Student: The target is a Cache domain-containing protein from Burkholderiales: MTKEEKMAQLLRYFMLGLCIFLFQSQVCLAAEESTPEQAKAMVKKAIAYYSANGREKTMAMVNDTNGMFNERDLYIVMYDLTGTVIAHGANKKLVGKNIIELRDVNGVLIMQEHLAAAKGKNDGWVNYKWPHPKKNELGNKSMYNEIVDDVMFACGIYR

The starting minibinder is: SEELEEMIYERLKKAVKPYGFDDDEVYSAVAKVLEYVDELDEYESYEDYFDEVKEFVLYFLFKFL

Predicted complex (target, then binder):
């Protein structure tokens, strides 16, 4: 096996182990996965809020896990244009971290692709591999991106 | 081995320090990843093993990215 195949296998085993432990209790799969259209709409909603309320109120609302930008499996992430997370709807511990050099398992420079998408590449969409939060597997994640002023808004789904 | 795991942890802590996670977060992430990586002696070199473990630790630390 190649090194890439071994690494993907190790990640799969890690995710499978977590799933087996939880699966002995009950399967809770009544979840509705959001669509690409819903993720794009969430970005537009956040931008409209930003236009009306300014940067600080928007960052506070995005950071609120119970706020208006958290719905089903959707949340907003706000970045500055250097690749630093400035607000995160699902994990506030990421705020302040610069991820310009972070790669997915296929070597994709995730944040640089977010920035390219926000400038017009692939109609605002970036695709990469990332661990799925609810399934014990690597998922195909797609993020829609728009830049307003010096802020990038992003929202994604797993396909 | 415990000595190898501690050496990996210390090196990983140094490598991810620029991201600013606290020591408890890093320790928990490393411990979790090492539970599923027990074939260290099957890798071609220590550097290849370290790079793979580091990537998994980063995926765990950047959950929900």
């Amino acid at each position: 096996m190649t090194k890439e195949e071994k690494m993907a296998q190790l990640l799969r085993y890690f995710m499978l182990g977590l799933c087996i432990f939880l699966f002995q209790s009950q399967v809770c799969l009544a979840a509705e996965e959001s669509t690409p259209e819903q993720a794009k709409a969430m970005v537009k909603k956040a931008i409209a809020y930003y236009s009306a309320n300014g940067r600080e109120k928007t960052m506070a609302m995005v950071n609120d896990t119970n706020g208006m930008f958290n719905e089903r499996d959707l949340y907003i992430v706000m970045y500055d244009l250097t690749g630093t997370v400035i607000a995160h709807g699902a994990n506030k511990k990421l705020v302040g971290k610069n991820i310009i050099e972070l790669r997915d398992v296929n070597g994709v420079l995730i944040m640089q692709e977010h920035l390219a998408a926000a400038k017009g590449k692939n109609d605002g969409w970036v695709n990469y591999k990332w661990p799925h939060p609810k399934k014990n597997e690597l998922g195909n994640k797609s993020m829609y991106n728009e830049i307003v002023d010096d802020v990038m808004f992003a929202c994604g789904i797993y396909r | 081995s415990e000595e190898l795991e501690e050496m990996i942890y210390e090196r990983l802590k140094k490598a991810v320090k620029p991201y600013g996670f606290d020591d408890d977060e890093v320790y928990s992430a490393v411990a979790k990843v090492l539970e599923y990586v027990d074939e260290l002696d099957e890798y071609e070199s220590y550097e290849d093993y370290f790079d793979e473990v580091k990537e998994f630790v980063l995926y765990f630390l950047f959950k929900f990215l």

All structures and binding effects here are computed, with nothing measured experimentally.

The first step makes Y19D, V37K and K63Q in the binder. The backbones of Tyr19 and Lys63 hydrogen-bond to target Lys97 and Asn91 respectively; Val37 has no steady contact. What happens to affinity?

Tutor: Predicted affinity falls, and no reliable bound arrangement emerges, so contacts cannot explain why. The start remains the running best, on which each step builds.

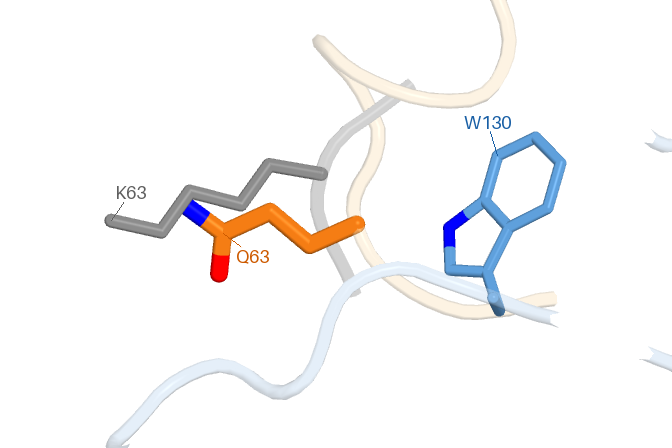
K63Q near target Trp130, with the old side chain gray, the new one orange and target residues blue. The close-ups each come from a single predicted structure, whose polar contacts are dashed; only those that persist from model to model count as bonds in the text.

Student: Are G20Y, Y59M and L61H favourable? Tyr59 lies against target Asp104, Val105, Trp130 and Pro131, hydrogen-bonding to Val105's backbone; Gly20 and Leu61 only graze the target.

Tutor: They are predicted to be unfavourable, leaving the placement uncertain. Losing Tyr59's ring and hydroxyl may contribute.

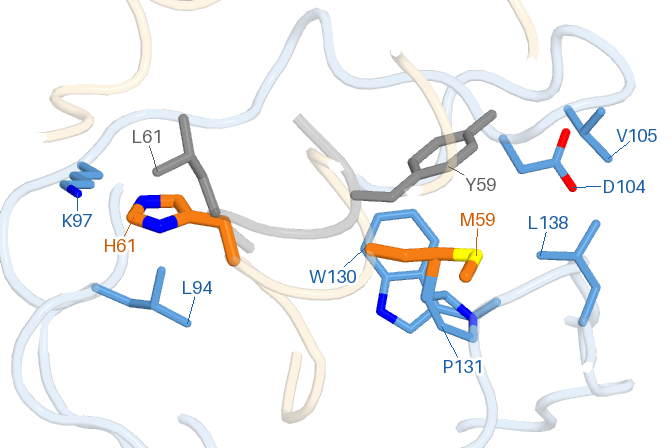
Y59M and L61H with target Leu94, Val105 and Trp130.

Student: F56L and Y59F alter the ring touching target Leu11 and remove that hydroxyl. Keep or toss?

Tutor: Toss; modelled binding worsens, with no clear pose. Phenylalanine cannot make tyrosine's hydrogen bond, though F56L could equally be responsible.

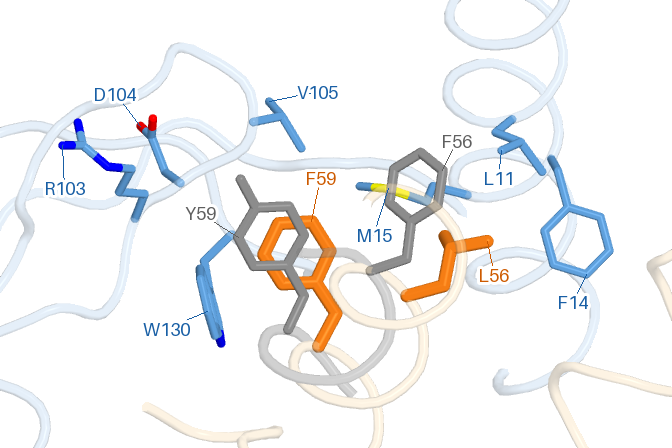
Y59F and F56L with target Leu11, Val105 and Trp130.

Student: Do K32N, Y43F and Y59K help or hurt? Lys32 brushes target Phe14, Tyr43 meets target Lys6, and Tyr59 leans on target Trp130.

Tutor: They hurt in the prediction, and docking is uncertain. Flexible, charged lysine may substitute poorly for an aromatic face.

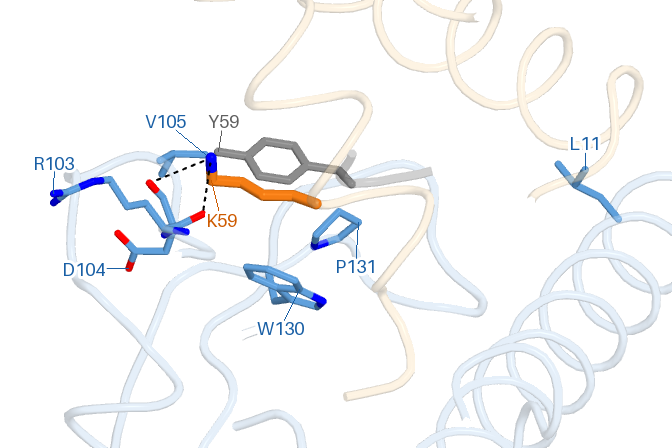
Y59K with target Asp104, Val105 and Trp130.

Student: Would Y59K with F56L and L58I destabilise the complex? Phe56 and Leu58 rest on target Leu11 and Leu102 respectively.

Tutor: Yes, likely, and no dependable pose appears. Changing these neighbours together may disrupt the contact face of the binder's third helix.

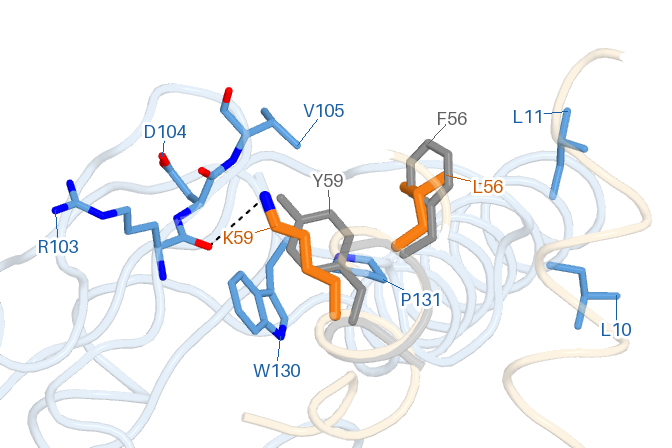
Y59K and F56L with target Leu11, Val105 and Trp130.

Student: What do F56D and F62Y do to affinity? Phe56 touches target Leu11, while Phe62 nestles among target Leu94, Lys97, Ile99 and Leu102.

Tutor: They lower predicted affinity and leave the interface unresolved. Both add polarity at largely greasy contacts, where shedding water could be costly.

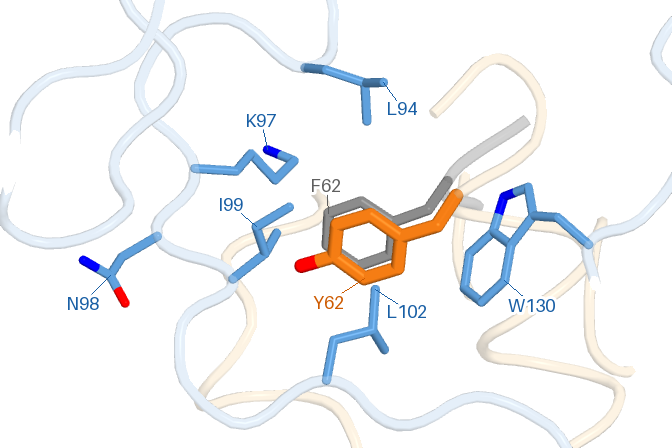
F62Y with target Leu94, Ile99 and Leu102.

Student: Are Y19E, V33A and L65V favourable? Tyr19 bonds to target Lys97, Val33 skims target Phe14, and terminal Leu65 sits against target Ile99, Leu102 and Trp130.

Tutor: No, the prediction is unfavourable, without a settled pose. Valine may be too short for that hydrophobic patch.

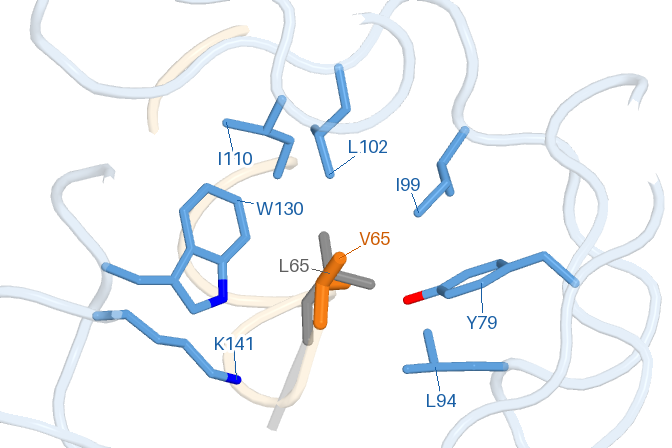
L65V with target Ile99, Leu102 and Trp130.

Student: Y43I and L65W change the contact with target Lys6 and the residue in that patch. Keep or toss?

Tutor: Toss; computed binding worsens and the placement is unclear. Tryptophan may be too bulky, although Y43I confounds that reading.

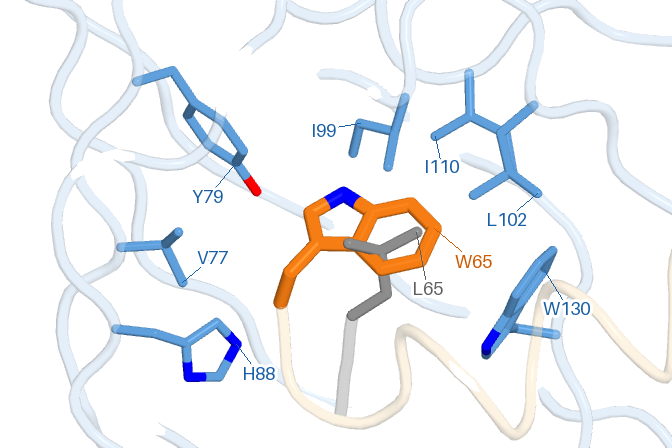
L65W with target Tyr79, Ile99 and Trp130.

Student: Do Y19F, D48E and F62L help or hurt? Tyr19 and Phe62 both contact target Lys97; Asp48 has no steady partner.

Tutor: They hurt predicted binding, with no trustworthy pose. Leucine at 62 might cover less of the target's hydrophobic surface than phenylalanine.

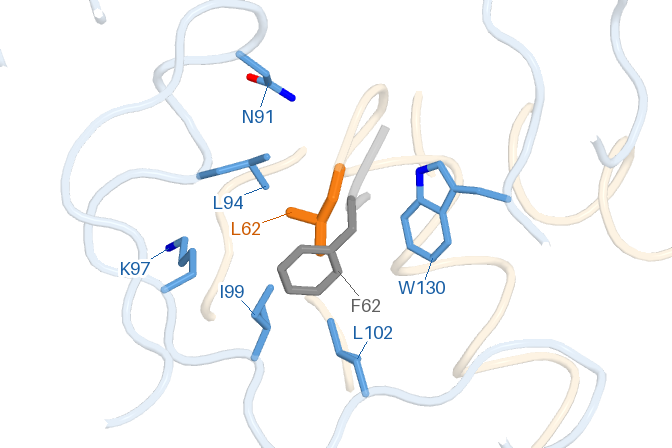
F62L with target Leu94, Lys97 and Ile99.

Student: Would E39Y and F64L destabilise the complex? Glu39 makes no lasting contact, but Phe64 presses against target Tyr75, Ala90, Asn91 and Pro133.

Tutor: Yes, that is expected. The new contacts are uncertain, but a flat ring plausibly suits the target's tyrosine and proline better.

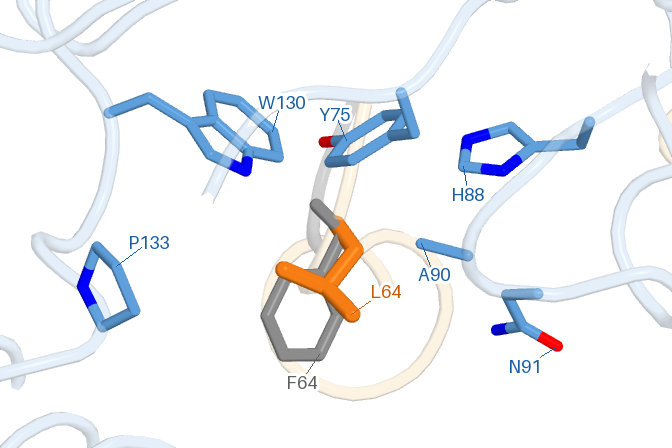
F64L with target Tyr75, Ala90 and Pro133.

Student: What do E25K, F56H and F64Y do to affinity? Glu25 forms a salt bridge with target Lys93; Phe56 and Phe64 meet target Leu11 and Tyr75 respectively.

Tutor: Modelled affinity drops, and no convincing pose remains. Lys25 could repel the target's lysines, but the replacements' effects cannot be separated.

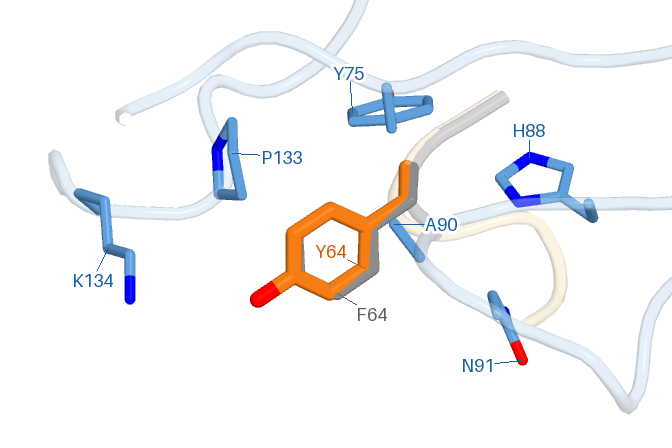
F64Y with target Tyr75, His88 and Pro133.

Student: Are F21Q, Y43G and L65Q favourable? Phe21 covers target Leu94 and Lys97, Tyr43 meets target Lys6, and Leu65 occupies the hydrophobic patch.

Tutor: They are unfavourable by prediction, with doubtful docking. Polar glutamines probably suit those nonpolar contacts poorly.

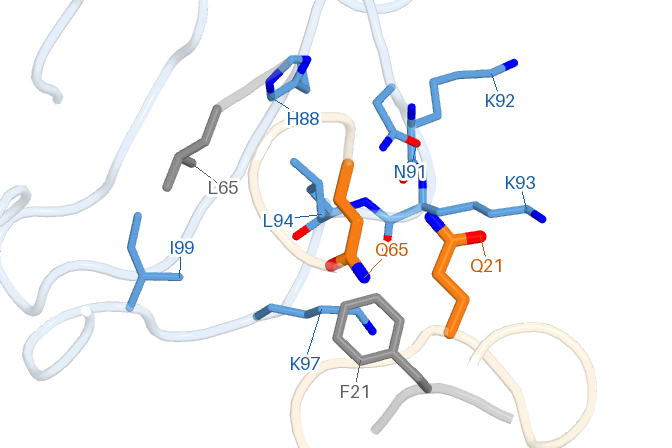
L65Q and F21Q overlaid on the earlier pose, with target Leu94, Lys97 and Ile99.

Student: F60Y and F64Y: keep or toss? Phe60 has no steady target contact, while Phe64 lies against target Tyr75 and Pro133.

Tutor: Keep; predicted binding improves, making this the running best. Tyr64 preserves the packing and the backbone hydrogen bonds to target Tyr75 and His88, while Tyr60 still lacks a steady partner. Binder Phe62 trades packing against target Lys97 for Trp130, Glu25 loses its salt bridge, and Tyr59 loses its packing with target Val105.

Neither added hydroxyl shows a new bond to the target, so the gain has no obvious explanation. It does suggest that the earlier setback involving F64Y came from its companions.

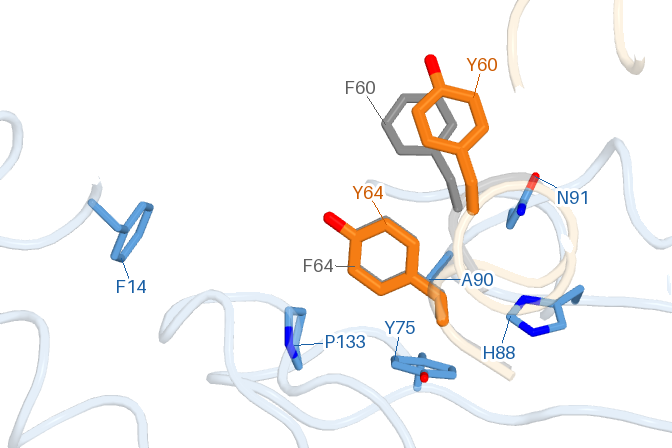
F64Y and F60Y with target Phe14, Tyr75 and Pro133.

Student: On that design, do E25Q, E42A and L58I help or hurt? Glu25 now only grazes target Lys93, Leu58 brushes target Leu102 and Trp130, and Glu42 has no stable contact.

Tutor: They hurt computed binding. The pose shifts, and Ile58 keeps only a light touch on target Leu102. Isoleucine's branching near the backbone may suit the helix less well, but these small contact changes explain little.

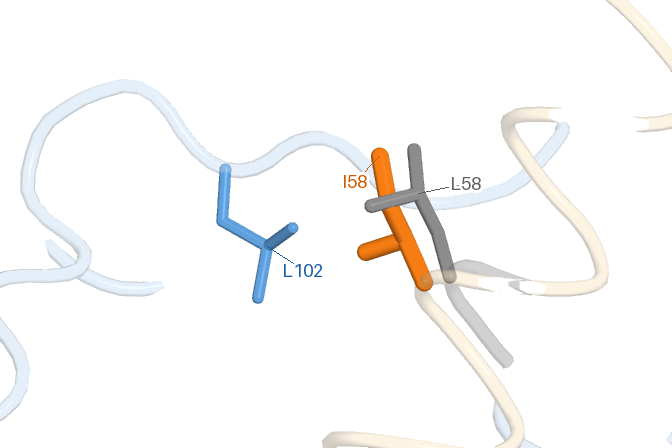
L58I beside target Leu102, with the old binder overlaid on the new pose.

Student: Would Y19Q, F56Y and L65V destabilise the complex? Tyr19 skims the target loop around Asn98, Phe56 now meets target Met7, and Leu65 contacts target Ile99 and Trp130.

Tutor: Yes, the predicted loss is large, with no credible pose. Both steps containing Val65 fare worse, consistent with insufficient reach, although neither isolates it.

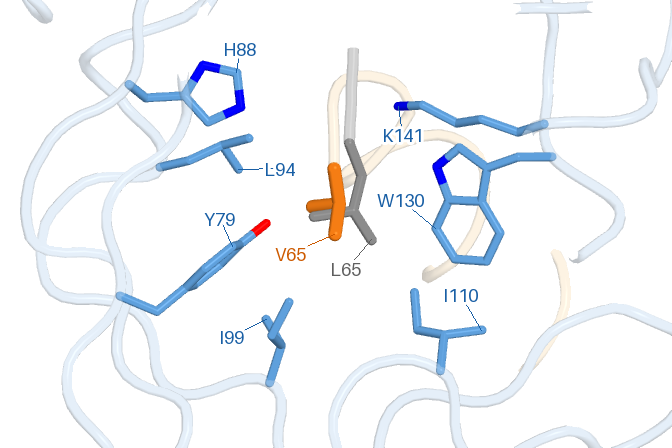
L65V with target Ile99, Trp130 and Lys141.

Student: What do Y19M, E52D and L65I do to affinity? Tyr19 and Leu65 have those same contacts, and Glu52 lightly touches target Lys6.

Tutor: They raise predicted affinity, and all join the running best. Met19 forms a backbone-to-backbone hydrogen bond with target Asn98. Ile65 fits against target Ile99, Leu102 and Trp130, retaining backbone bonds to target Tyr128 and Lys141, while Asp52 stays peripheral. Binder Glu25 gains a salt bridge with target Lys97, though Phe21 loses its packing with target Leu94.

Isoleucine preserves leucine's greasy volume, and flexible methionine may let the backbone approach the target loop, but no single replacement can take the credit.

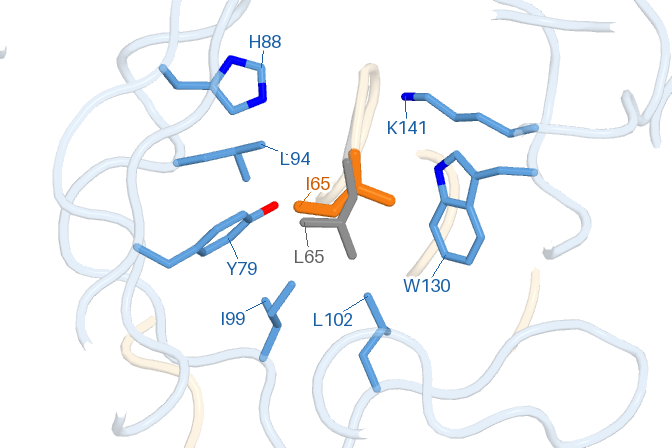
L65I with target Ile99, Leu102 and Trp130.

Student: Are E5R, G20N and L34M favourable? Gly20 just reaches target Lys97; Glu5 and Leu34 have no steady target contacts.

Tutor: No, they are predicted to be strongly unfavourable, so the running best stands. Without a reliable pose, the contacts offer no explanation.

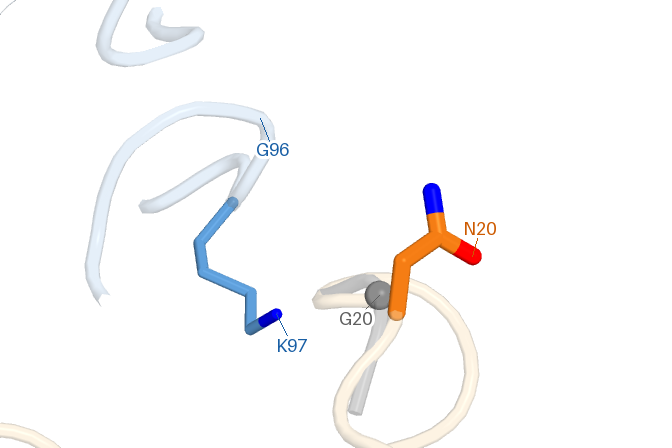
G20N overlaid on the earlier pose, with target Gly96 and Lys97.

Student: E5R, G20N and F21I: keep or toss? Glu5 and Gly20 start as before, and Phe21 rests against target Lys97.

Tutor: Keep; modelled binding improves. Asn20 hydrogen-bonds to the backbone of target Gly96, Ile21 maintains the contact with target Lys97, and Arg5 finds no steady partner. Binder Phe62 trades packing against target Trp130 for Lys97, and Ile65 loses its packing with target Leu102.

Asparagine's amide supplies a bond that glycine has no side chain to make, which may help. Since the previous step shares E5R and G20N, the difference points to L34M being harmful, F21I being helpful, or both.

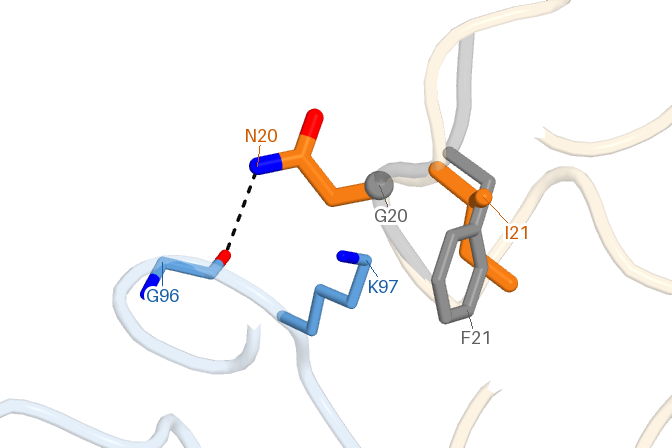
G20N and F21I with target Gly96 and Lys97.

Student: Which design is best overall?

Tutor: The one carrying E5R, Y19M, G20N, F21I, E52D, F60Y, F64Y and L65I: SEELREMIYERLKKAVKPMNIDDDEVYSAVAKVLEYVDELDEYESYEDYFDDVKEFVLYYLFKYI

It is predicted to bind far better than the start, with a confidently modelled interface.

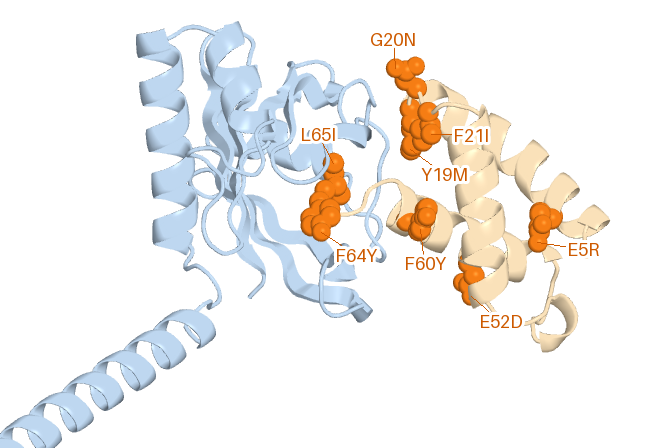
The final complex, with the target pale blue, the binder pale orange and side chains differing from the start as orange spheres.

Student: What does this target want from a binder?

Tutor: The predictions favour a hydrophobic C-terminal segment. Binder Leu58 meets target Leu102, and Tyr59 lies against target Trp130, Pro131 and Leu138. Phe62 covers target Leu94, Lys97, Ile99 and Leu102, an aromatic ring at 64 meets target Tyr75 and Pro133, and leucine or isoleucine at 65 fits target Ile99 and Trp130. The backbone of binder residues 62 to 65 anchors this segment through hydrogen bonds.

They also favour a second hold on the target loop around Lys97: Met19 bonding through its backbone, a polar Asn20, a nonpolar residue at 21 and an acidic Glu25.

They appear to disfavour replacing Tyr59 or Phe62, removing the ring at 64, losing the negative charge at 25, or making 65 smaller, much bulkier or polar. Each caution is an inference, because every replacement comes with others.